The nanobody covers a patch of this glutathione peroxidase built mostly from loops, with a neighbouring strand and parts of helices at its edges. The patch mixes exposed aromatic and greasy side chains with a few charged ones. Every statement about structure or binding here comes from computation, not from measurement.

Target, glutathione peroxidase: MAVKSVHDFTVKNAKGEDVDLSIYKGKTLLIVNVASQCGLTNSNYTELSKLYENYKEKDFEILAFPCNQFGGQEPGDNEQIVEFACTRFKAEYPIFDKIDVNGNNAAPLYKFLKSSKGGFLGSSIKWNFSKFMVDKDGNVVDRYAPTTSPMSIEKDLKKLLGVS

Starting nanobody: QVQLVESGGGLVQAGGSLRLSCAASGSISKFFAMGWYRQAPGKQREVVATSIGPDITDYADSVKGRFTISRDNDKNTVDLQMNNLKPEDTADYYCRADEQISPSDYLGYWGQGTQVTVSS

Modelled complex:
């Protein structure tokens, strides 16, 4: 059976434990590759926390995946990454194991995301804080560039959640 | 309307350098992203370098450390500095720019290309 949904993937959490993404059935997801030492870090983490606070009770989840492939801007281990995001920005959404998003060793989830929704200048992830919107059935419905702020996509999120 | 014109190509010996330039005409509005692609004879076009902001650049593994992309929004140009050139870098080089139409939609434009030949 061909993979047709985000829910068909298993990923590792920050402690290295398997997480079957089928647990997110029925939730709208924003999937973001993150980094702690990027010029976009403060604004993105601030707005991700604001977006999460506004919609976490409305069947919404943020799945954050640290990635060191862009400028080496995520060199820390999972504990350091989680501490930074949680302490500085109140990140209450899941932050997963650090992964690759491009190349032969890209996480299978990211190979699926990229094949499901193209972006600018081709399908590869172009920088830290690239974003994918996933509907409640696990379909990738939109993709946003690094420089597209989390709050600027709020209108699209509200439509998927069925709120005004 | 947007037209992209490349320049700076030519013949160079291995180990040498070239600087490619791409000028966008007919628009001063901000391109969301600009980049350089290349296509060797009989091969598919591949990304070489991309830029979406002042410090947001990415490179193909084969050119990291040798090529540098830079943008000048005032002149509406994007350049590719190519150092330590190798015969494998021989290709037609194409400028590409993407205009953002909505948060998740883009319109891309291609230049006509400029030939780079690296002799051993």
């Amino acid at each position: 059976m061909a993979v047709k949904s985000v829910h068909d993937f298993t990923v590792k959490n920050a402690k290295g434990e398997d997480v079957d993404l089928s647990i997110y059935k029925g939730k709208t997801l924003l999937i973001v590759n993150v980094a702690s030492q990027c010029g976009l870090t403060n604004s993105n983490y601030t707005e991700l926390s604001k977006l999460y606070e506004n919609y976490k009770e409305k069947d919404f989840e943020i799945l954050a995946f640290p990635c060191n492939q862009f400028g080496g801007q995520e060199p820390g281990d999972n504990e350091q990454i989680v501490e930074f995001a949680c302490t500085r920005f109140k990140a209450e959404y899941p932050i997963f194991d650090k992964i690759d998003v491009n190349g032969n060793n890209a996480a299978p989830l990211y190979k699926f995301l990229k094949s499901s929704k193209g972006g600018f200048l081709g399908s590869s992830i172009k920088w830290n804080f690239s974003k994918f919107m996933v509907d409640k059935d696990g379909n990738v419905v939109d993709r946003y560039a690094p420089t597209t702020s989390p709050m600027s996509i709020e209108k699209d999120l509200k439509k998927l959640l069925g709120v005004s | 309307q947007v037209q992209l014109v490349e320049s700076g190509g030519g013949l160079v010996q291995a180990g040498g350098s070239l600087r490619l330039s791409c000028a966008a005409s007919g628009s001063i509005s901000k391109f969301f992203a600009m980049g350089w692609y290349r296509q060797a004879p009989g091969k598919q076009r591949e990304v070489v370098a991309t830029s979406i902001g002042p410090d947001i650049t990415d490179y193909a593994d084969s050119v990291k450390g040798r090529f540098t992309i830079s943008r000048d929004n005032d002149k509406n140009t994007v350049d590719l500095q190519m150092n330590n050139l190798k015969p494998e870098d021989t290709a037609d080089y194409y400028c590409r720019a993407d205009e953002q139409i909505s948060p998740s939609d883009y319109l891309g434009y291609w230049g006509q290309g400029t030939q780079v030949t690296v002799s051993s």

Numbering runs sequentially along each chain. At the centre of the target's patch are Phe120 and Leu121, which meet the binder's Phe32 and Ala33 (CDR1), Ile52 (CDR2), and Asp98 and Tyr106 (CDR3). To one side, the target's Leu40, Phe70 and Trp127 face CDR2; to the other, Asp142 and Tyr144 face Ser104 of CDR3. This starting nanobody is the first template, and each round is compared with the template of the moment.

## Round 1: positions 55 and 106

The substitutions are Asp55 to Lys and Tyr106 to Met, and the pair is predicted to bind more weakly than the template, which stays as it is. In CDR2, Asp55 only grazes the target's Trp127. Tyr106, in CDR3, lies against Gly119 and Phe120. The model does not place the variant reliably, so its new contacts are unknown; losing the aromatic ring at 106 may contribute, but the two changes cannot be separated.

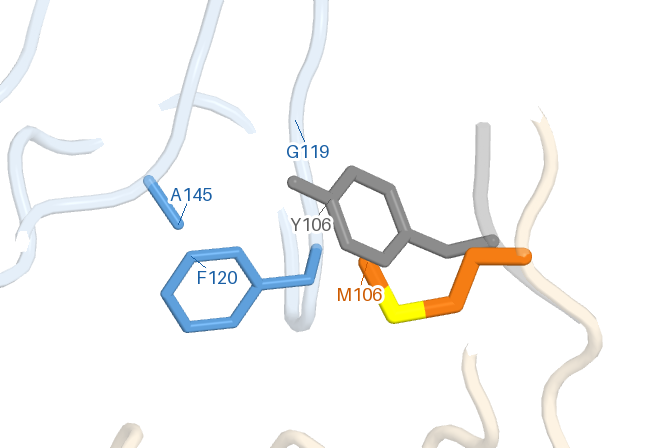
Binder substitution Tyr106 to Met, laid onto the earlier design's pose, with the old side chain in gray, the new one in orange and target residues Gly119, Phe120 and Ala145 in blue. Each close-up shows one of several predicted models, with close polar atoms joined by dashes; a bond that most other predictions lack is treated as absent in the text.

## Round 2: positions 58 and 106

Asp58 to Phe joins Tyr106 to Ala, and the variant is a poorer predicted binder; neither change is kept. Asp58, in CDR2, sits against the target's Phe70, while Tyr106 covers Gly119 and Phe120. Alanine is far smaller than tyrosine and probably leaves part of that surface uncovered. The phenylalanine at 58 could equally be at fault, and no trustworthy pose exists to decide.

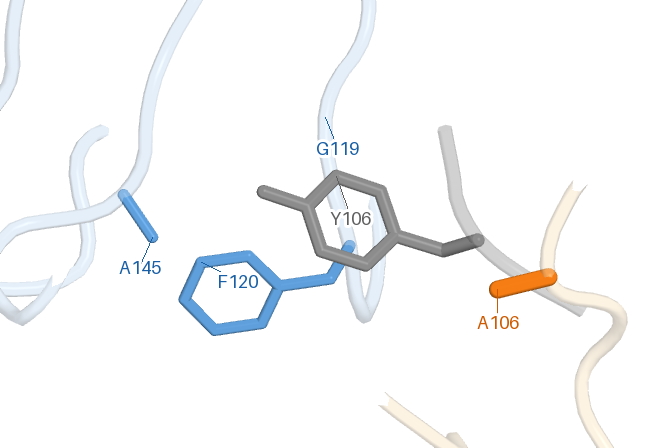
Binder substitution Tyr106 to Ala, laid onto the earlier design's pose, near target residues Gly119, Phe120 and Ala145.

## Round 3: position 103

Pro103 to Leu, made alone, is predicted to strengthen binding, and it enters the template. Proline at this CDR3 position merely brushes the target's Tyr144 and Thr148; leucine rests firmly against both. The likely reason is its longer greasy side chain, which covers more of them. Nearby, the binder's Asp105 also gains a salt bridge with the target's Lys117.

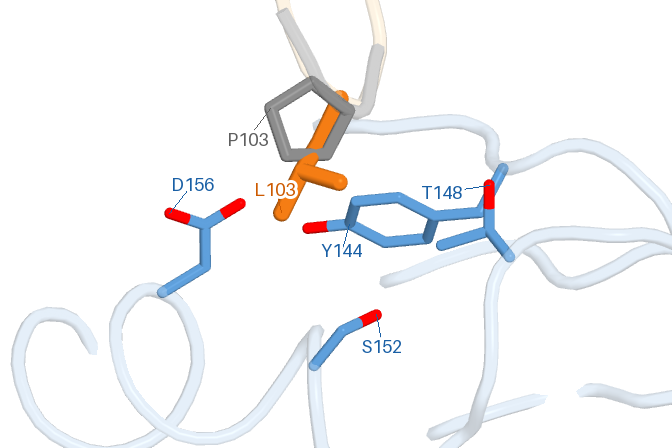
Binder substitution Pro103 to Leu, near target residues Tyr144, Thr148, Ser152 and Asp156.

## Round 4: position 103

Leu103 to Ala, again a single substitution, ranks lower than the template, so leucine stays. Alanine still touches the target's Tyr144 but no longer reaches Thr148. Its short side chain plausibly gives up what leucine supplies, and a new contact between the binder's Ile52 and the target's Lys126 does not make up for it.

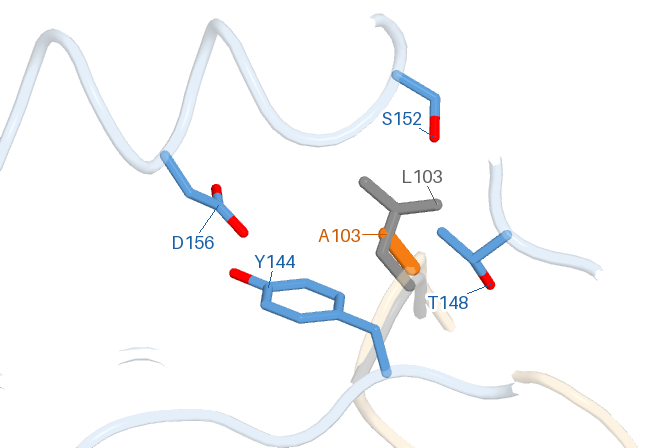
Binder substitution Leu103 to Ala, near target residues Tyr144, Thr148, Ser152 and Asp156.

## Round 5: position 32

Phe32 to Tyr, on its own, is predicted to weaken binding, and the template keeps phenylalanine. This CDR1 residue nestles against the target's Phe120 and Ala145. Tyrosine holds both, adds Thr147 and even forms a hydrogen bond to it, while the salt bridge from Asp105 to Lys117 disappears. The listed contacts do not clearly explain the loss: an extra hydrogen bond is no guarantee of a better prediction.

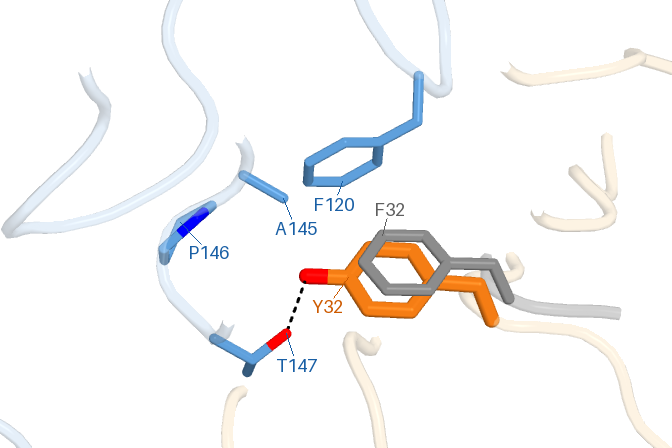
Binder substitution Phe32 to Tyr, near target residues Phe120, Ala145, Pro146 and Thr147.

## Round 6: positions 31, 32 and 52

Phe31 to Ile, Phe32 to Tyr and Ile52 to Leu together make a poorer predicted binder, and the template does not change. Residue 31 has no steady contact with the target either way. Tyr32 gains the same hydrogen bond to Thr147 as before, and Leu52 adds Pro146 to the Phe120 contact, yet Tyr106 lets go of Gly119. Tyrosine at 32 has already scored poorly alone, so the other two changes evidently do not rescue it.

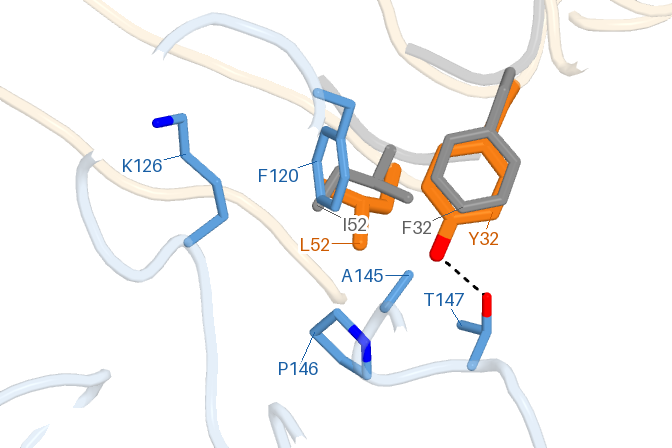
Binder substitutions Phe32 to Tyr and Ile52 to Leu, near target residues Phe120, Lys126, Ala145, Pro146 and Thr147.

## Round 7: positions 104 and 106

With Ser104 to Trp and Tyr106 to Trp, both in CDR3, the variant is predicted to bind far more weakly; the template stands. Ser104 is small and polar, hydrogen-bonded to the target's Asp142 and close to Tyr144. Tyr106 covers Gly119 and Phe120. Two bulky tryptophans may be too large for these places, though the model offers no dependable pose to confirm it.

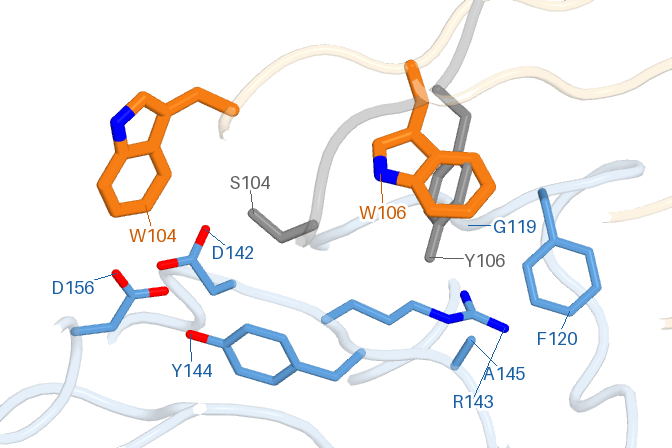
Binder substitutions Ser104 to Trp and Tyr106 to Trp, laid onto the earlier design's pose, near target residues Gly119, Phe120, Asp142, Arg143, Tyr144, Ala145 and Asp156.

## Round 8: positions 32, 57 and 103

Phe32 to Ser, Thr57 to Asn and Leu103 to Met bring a large predicted loss, and none is carried forward. Phe32 and Leu103 are both greasy contact residues, against Phe120 and Ala145 and against Tyr144 and Thr148 respectively; Thr57 just skims Trp127. Serine is small and polar, a doubtful substitute for phenylalanine, but the three effects remain tangled.

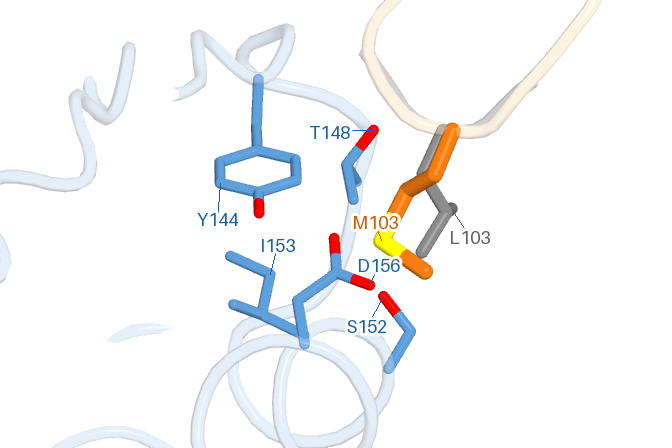
Binder substitution Leu103 to Met, near target residues Tyr144, Thr148, Ser152, Ile153 and Asp156.

## Round 9: positions 53 and 106

Gly53 to Leu and Tyr106 to Lys yield a variant that ranks far lower, leaving the template intact. Gly53, in CDR2, has no steady contact with the target, whereas Tyr106 lies on Gly119 and Phe120. Lysine exchanges an aromatic ring for a flexible charged chain, which probably suits Phe120 less well. Leucine at 53 may also do harm.

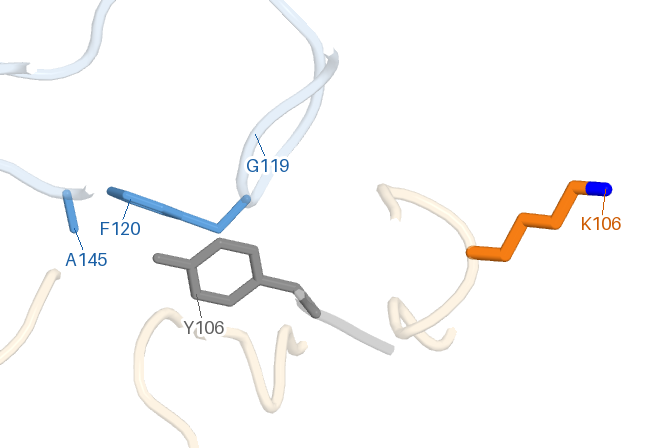
Binder substitution Tyr106 to Lys, laid onto the earlier design's pose, near target residues Gly119, Phe120 and Ala145.

## Round 10: positions 34 and 52

Met34 to Val and Ile52 to Pro together give a predicted gain, and both join Leu103 in the template. Residue 34, in CDR1, makes only a marginal contact with the target's Leu121 before and after. At 52, in CDR2, proline keeps Phe120 and adds Lys126. That wider contact may help, but the pair was not split, so neither change can claim the gain.

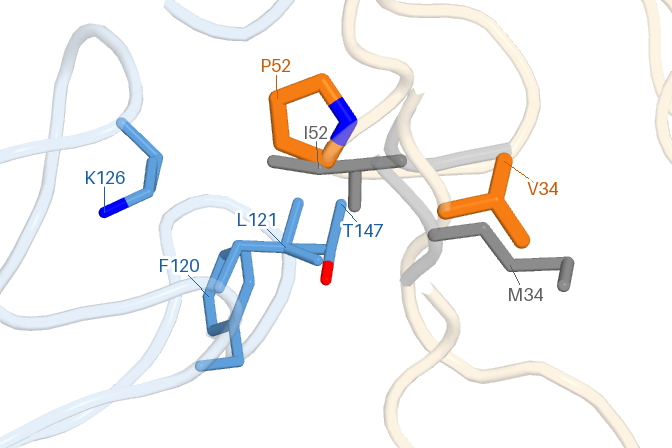
Binder substitutions Met34 to Val and Ile52 to Pro, near target residues Phe120, Leu121, Lys126 and Thr147.

## Round 11: positions 32 and 98

Phe32 to Met and Asp98 to Glu make a much poorer predicted binder, and the template is retained. Asp98, in CDR3, touches Phe120 and Leu121, and its side chain hydrogen-bonds to the backbone of Leu121. Glutamate carries the same charge on a longer chain, so length may matter here. Methionine at 32 also removes an aromatic ring, and the blame cannot be divided.

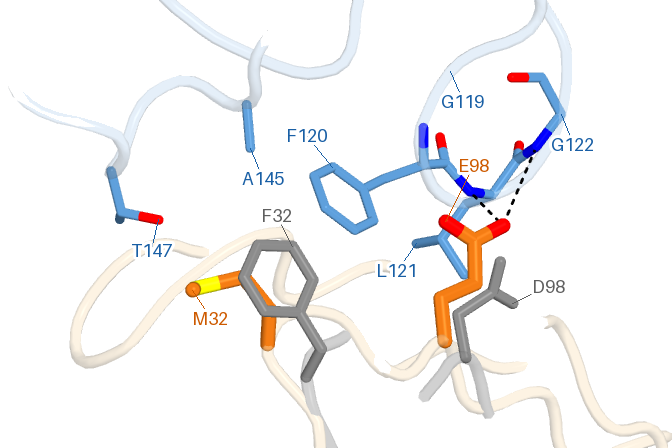
Binder substitutions Phe32 to Met and Asp98 to Glu, near target residues Phe120, Leu121, Gly119, Gly122, Ala145 and Thr147.

## Round 12: positions 58, 96 and 106

Asp58 to Leu, Arg96 to Tyr and Tyr106 to Leu are together predicted to weaken binding severely, so all three are dropped. In the current template Asp58 meets Trp127 rather than Phe70, Arg96 lies on Leu121, and Tyr106 keeps its place on Gly119 and Phe120. Three contacting residues change at once and no reliable pose emerges, so the contacts cannot say which matters most.

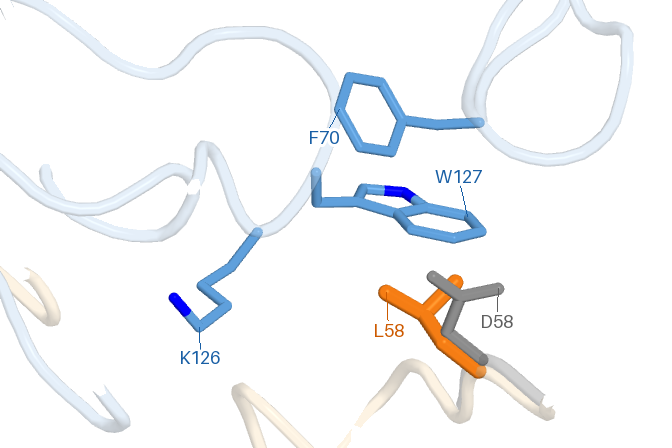
Binder substitution Asp58 to Leu, laid onto the earlier design's pose, near target residues Phe70, Lys126 and Trp127.

## Round 13: positions 32, 58 and 104

Phe32 to Lys, Asp58 to Asn and Ser104 to Tyr produce another variant predicted to bind far more weakly, and the template holds. Lysine puts a charge where Phe32 meets Phe120 and Ala145, a plausible mismatch. Asparagine removes the charge beside Trp127, and tyrosine adds bulk where Ser104 bonds to Asp142. Any of these could be responsible.

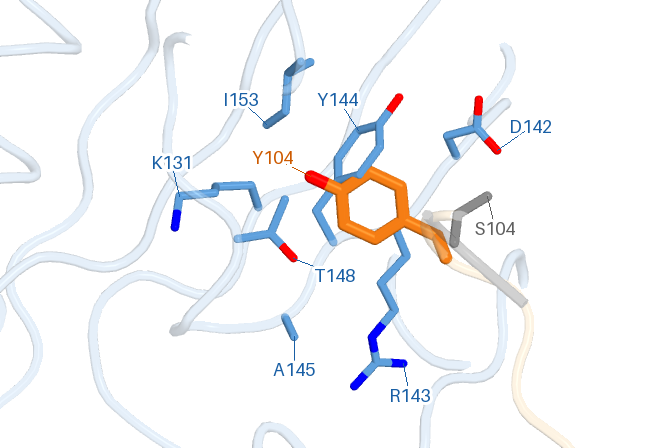
Binder substitution Ser104 to Tyr, laid onto the earlier design's pose, near target residues Lys131, Asp142, Arg143, Tyr144, Ala145, Thr148 and Ile153.

## Round 14: positions 58, 103 and 105

Asp58 to Ala, Leu103 to Lys and Asp105 to Tyr lead to a steep predicted loss; nothing is kept. Leu103 now touches the target's Ile153 as well as Tyr144 and Thr148, and a charged lysine probably fits that greasy contact badly. Asp58 loses its side chain's reach towards Trp127, and Asp105 its charge opposite Lys117, so the cause stays shared.

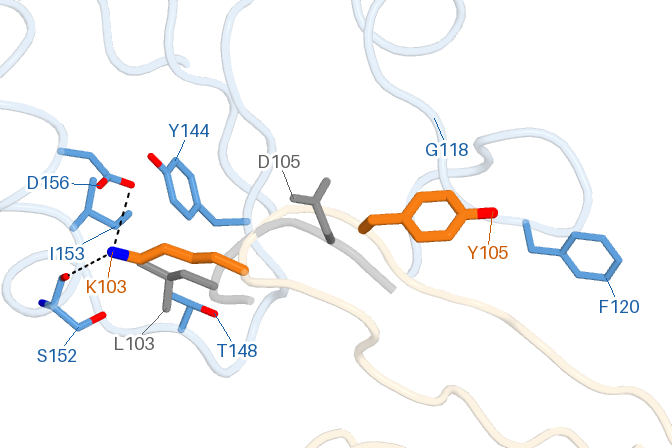
Binder substitutions Leu103 to Lys and Asp105 to Tyr, near target residues Gly118, Phe120, Tyr144, Thr148, Ser152, Ile153 and Asp156.

## Round 15: positions 98 and 103

Asp98 to Tyr plus Leu103 to Asp ranks far below the template, which carries on unchanged. Tyrosine lacks the acidic group that bonds to the backbone of Leu121, while aspartate places a charge where leucine meets Tyr144, Thr148 and Ile153. Swapping greasy for charged at 103 looks unfavourable, but the partner substitution clouds the verdict.

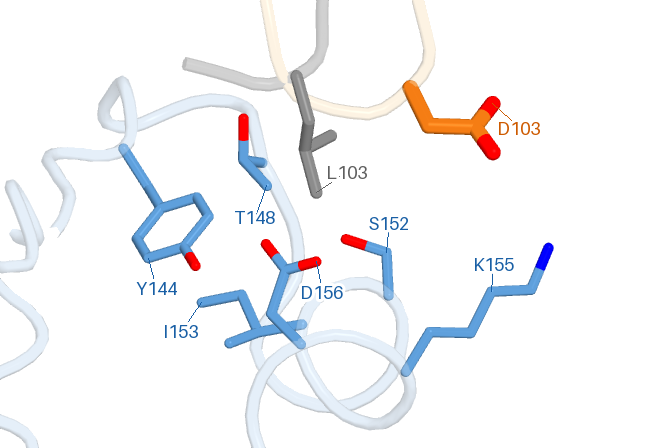
Binder substitution Leu103 to Asp, near target residues Tyr144, Thr148, Ser152, Ile153, Lys155 and Asp156.

## Round 16: positions 50, 57 and 105

Thr50 to Ile, Thr57 to Gln and Asp105 to Thr combine into a better predicted binder, and all three enter the template. Ile50, in CDR2, keeps Leu121 and adds Lys126, perhaps because its side chain is greasier and larger. Gln57 still only skims Trp127. Thr105 gives up the salt bridge with Lys117, and Ser104 keeps its hydrogen bond to Asp142 but packs less closely there. The gain belongs to the set.

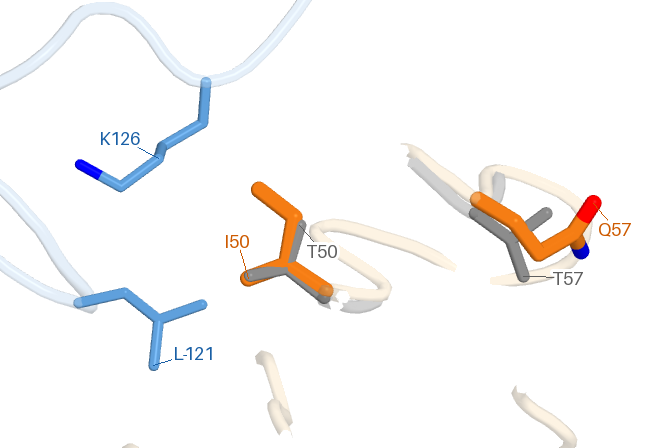
Binder substitutions Thr50 to Ile and Thr57 to Gln, near target residues Leu121 and Lys126.

## Round 17: positions 53, 58 and 106

Gly53 to Phe, Asp58 to Lys and Tyr106 to Phe give a variant predicted to bind far more weakly, and the template is untouched. Gly53 lightly meets Thr147, Asp58 lies against Trp127, and Tyr106 against Gly119 and Phe120. Phenylalanine at 106 keeps the ring and loses only the hydroxyl, so the bulk at 53 or the reversed charge at 58 may weigh more. The contacts cannot settle it.

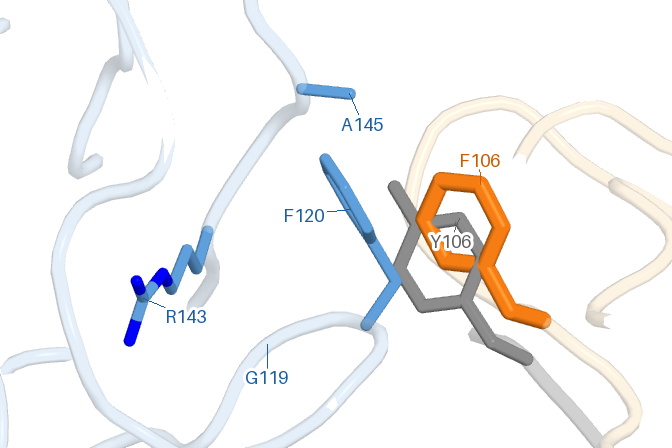
Binder substitution Tyr106 to Phe, near target residues Gly119, Phe120, Arg143 and Ala145.

## Round 18: positions 53, 56 and 104

Gly53 to Asp, Ile56 to Thr and Ser104 to Phe result in a large predicted loss, and none is adopted. Ile56, in CDR2, rests on Trp127, where the smaller, more polar threonine may serve less well. Phenylalanine cannot replace the hydrogen bond from Ser104 to Asp142. Which change dominates is unresolved.

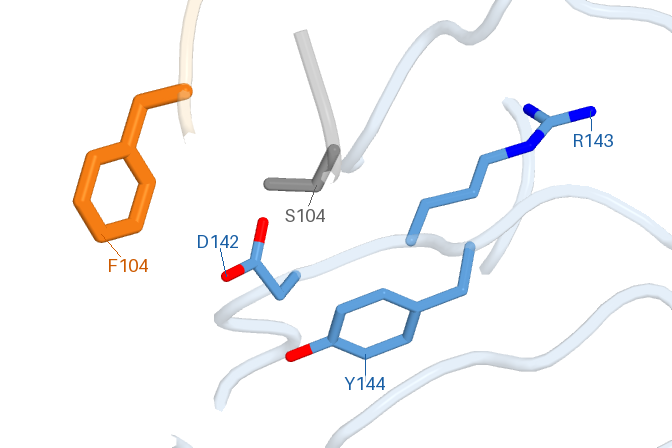
Binder substitution Ser104 to Phe, laid onto the earlier design's pose, near target residues Asp142, Arg143 and Tyr144.

## The best design and what the target wants

The overall best is the template from round 16, which is predicted to bind far more tightly than the starting nanobody. It carries Val34, Ile50, Pro52, Gln57, Leu103 and Thr105.

Best design: QVQLVESGGGLVQAGGSLRLSCAASGSISKFFAVGWYRQAPGKQREVVAISPGPDIQDYADSVKGRFTISRDNDKNTVDLQMNNLKPEDTADYYCRADEQISLSTYLGYWGQGTQVTVSS

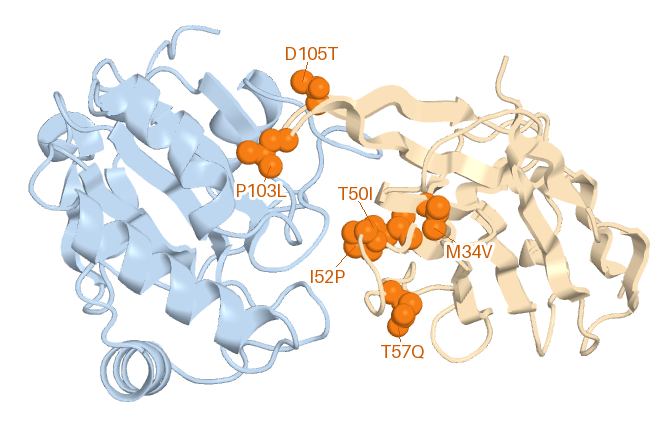
The whole final complex, with the target in pale blue, the binder in pale orange and the side chains that differ from the start as orange spheres.

The clearest lesson comes from position 103, where single substitutions favor leucine over both proline and alanine: the predictions want a greasy side chain that reaches Tyr144 and Thr148. Charged replacements there accompany large losses, though always with other changes. At 32, phenylalanine against Phe120 and Ala145 is favored over tyrosine, also by a single substitution; serine, methionine and lysine fail only in company.

Elsewhere the advice is more tentative. The predictions favor keeping Tyr106 over Gly119 and Phe120, Asp98 bonded to the backbone of Leu121, and small, polar Ser104 beside Asp142, since every variant that alters them ranks lower, but always with a second change. Asp58 and Gly53 are best left alone on the same evidence, as are Ile56 and Arg96, each tested once. In CDR2, isoleucine at 50 and proline at 52 appear in improved sets and touch Lys126, while the salt bridge from Asp105 to Lys117 seems dispensable. What to avoid, on these predictions, is charge in the greasy contacts, bulk at 104, and changing several contact residues at once.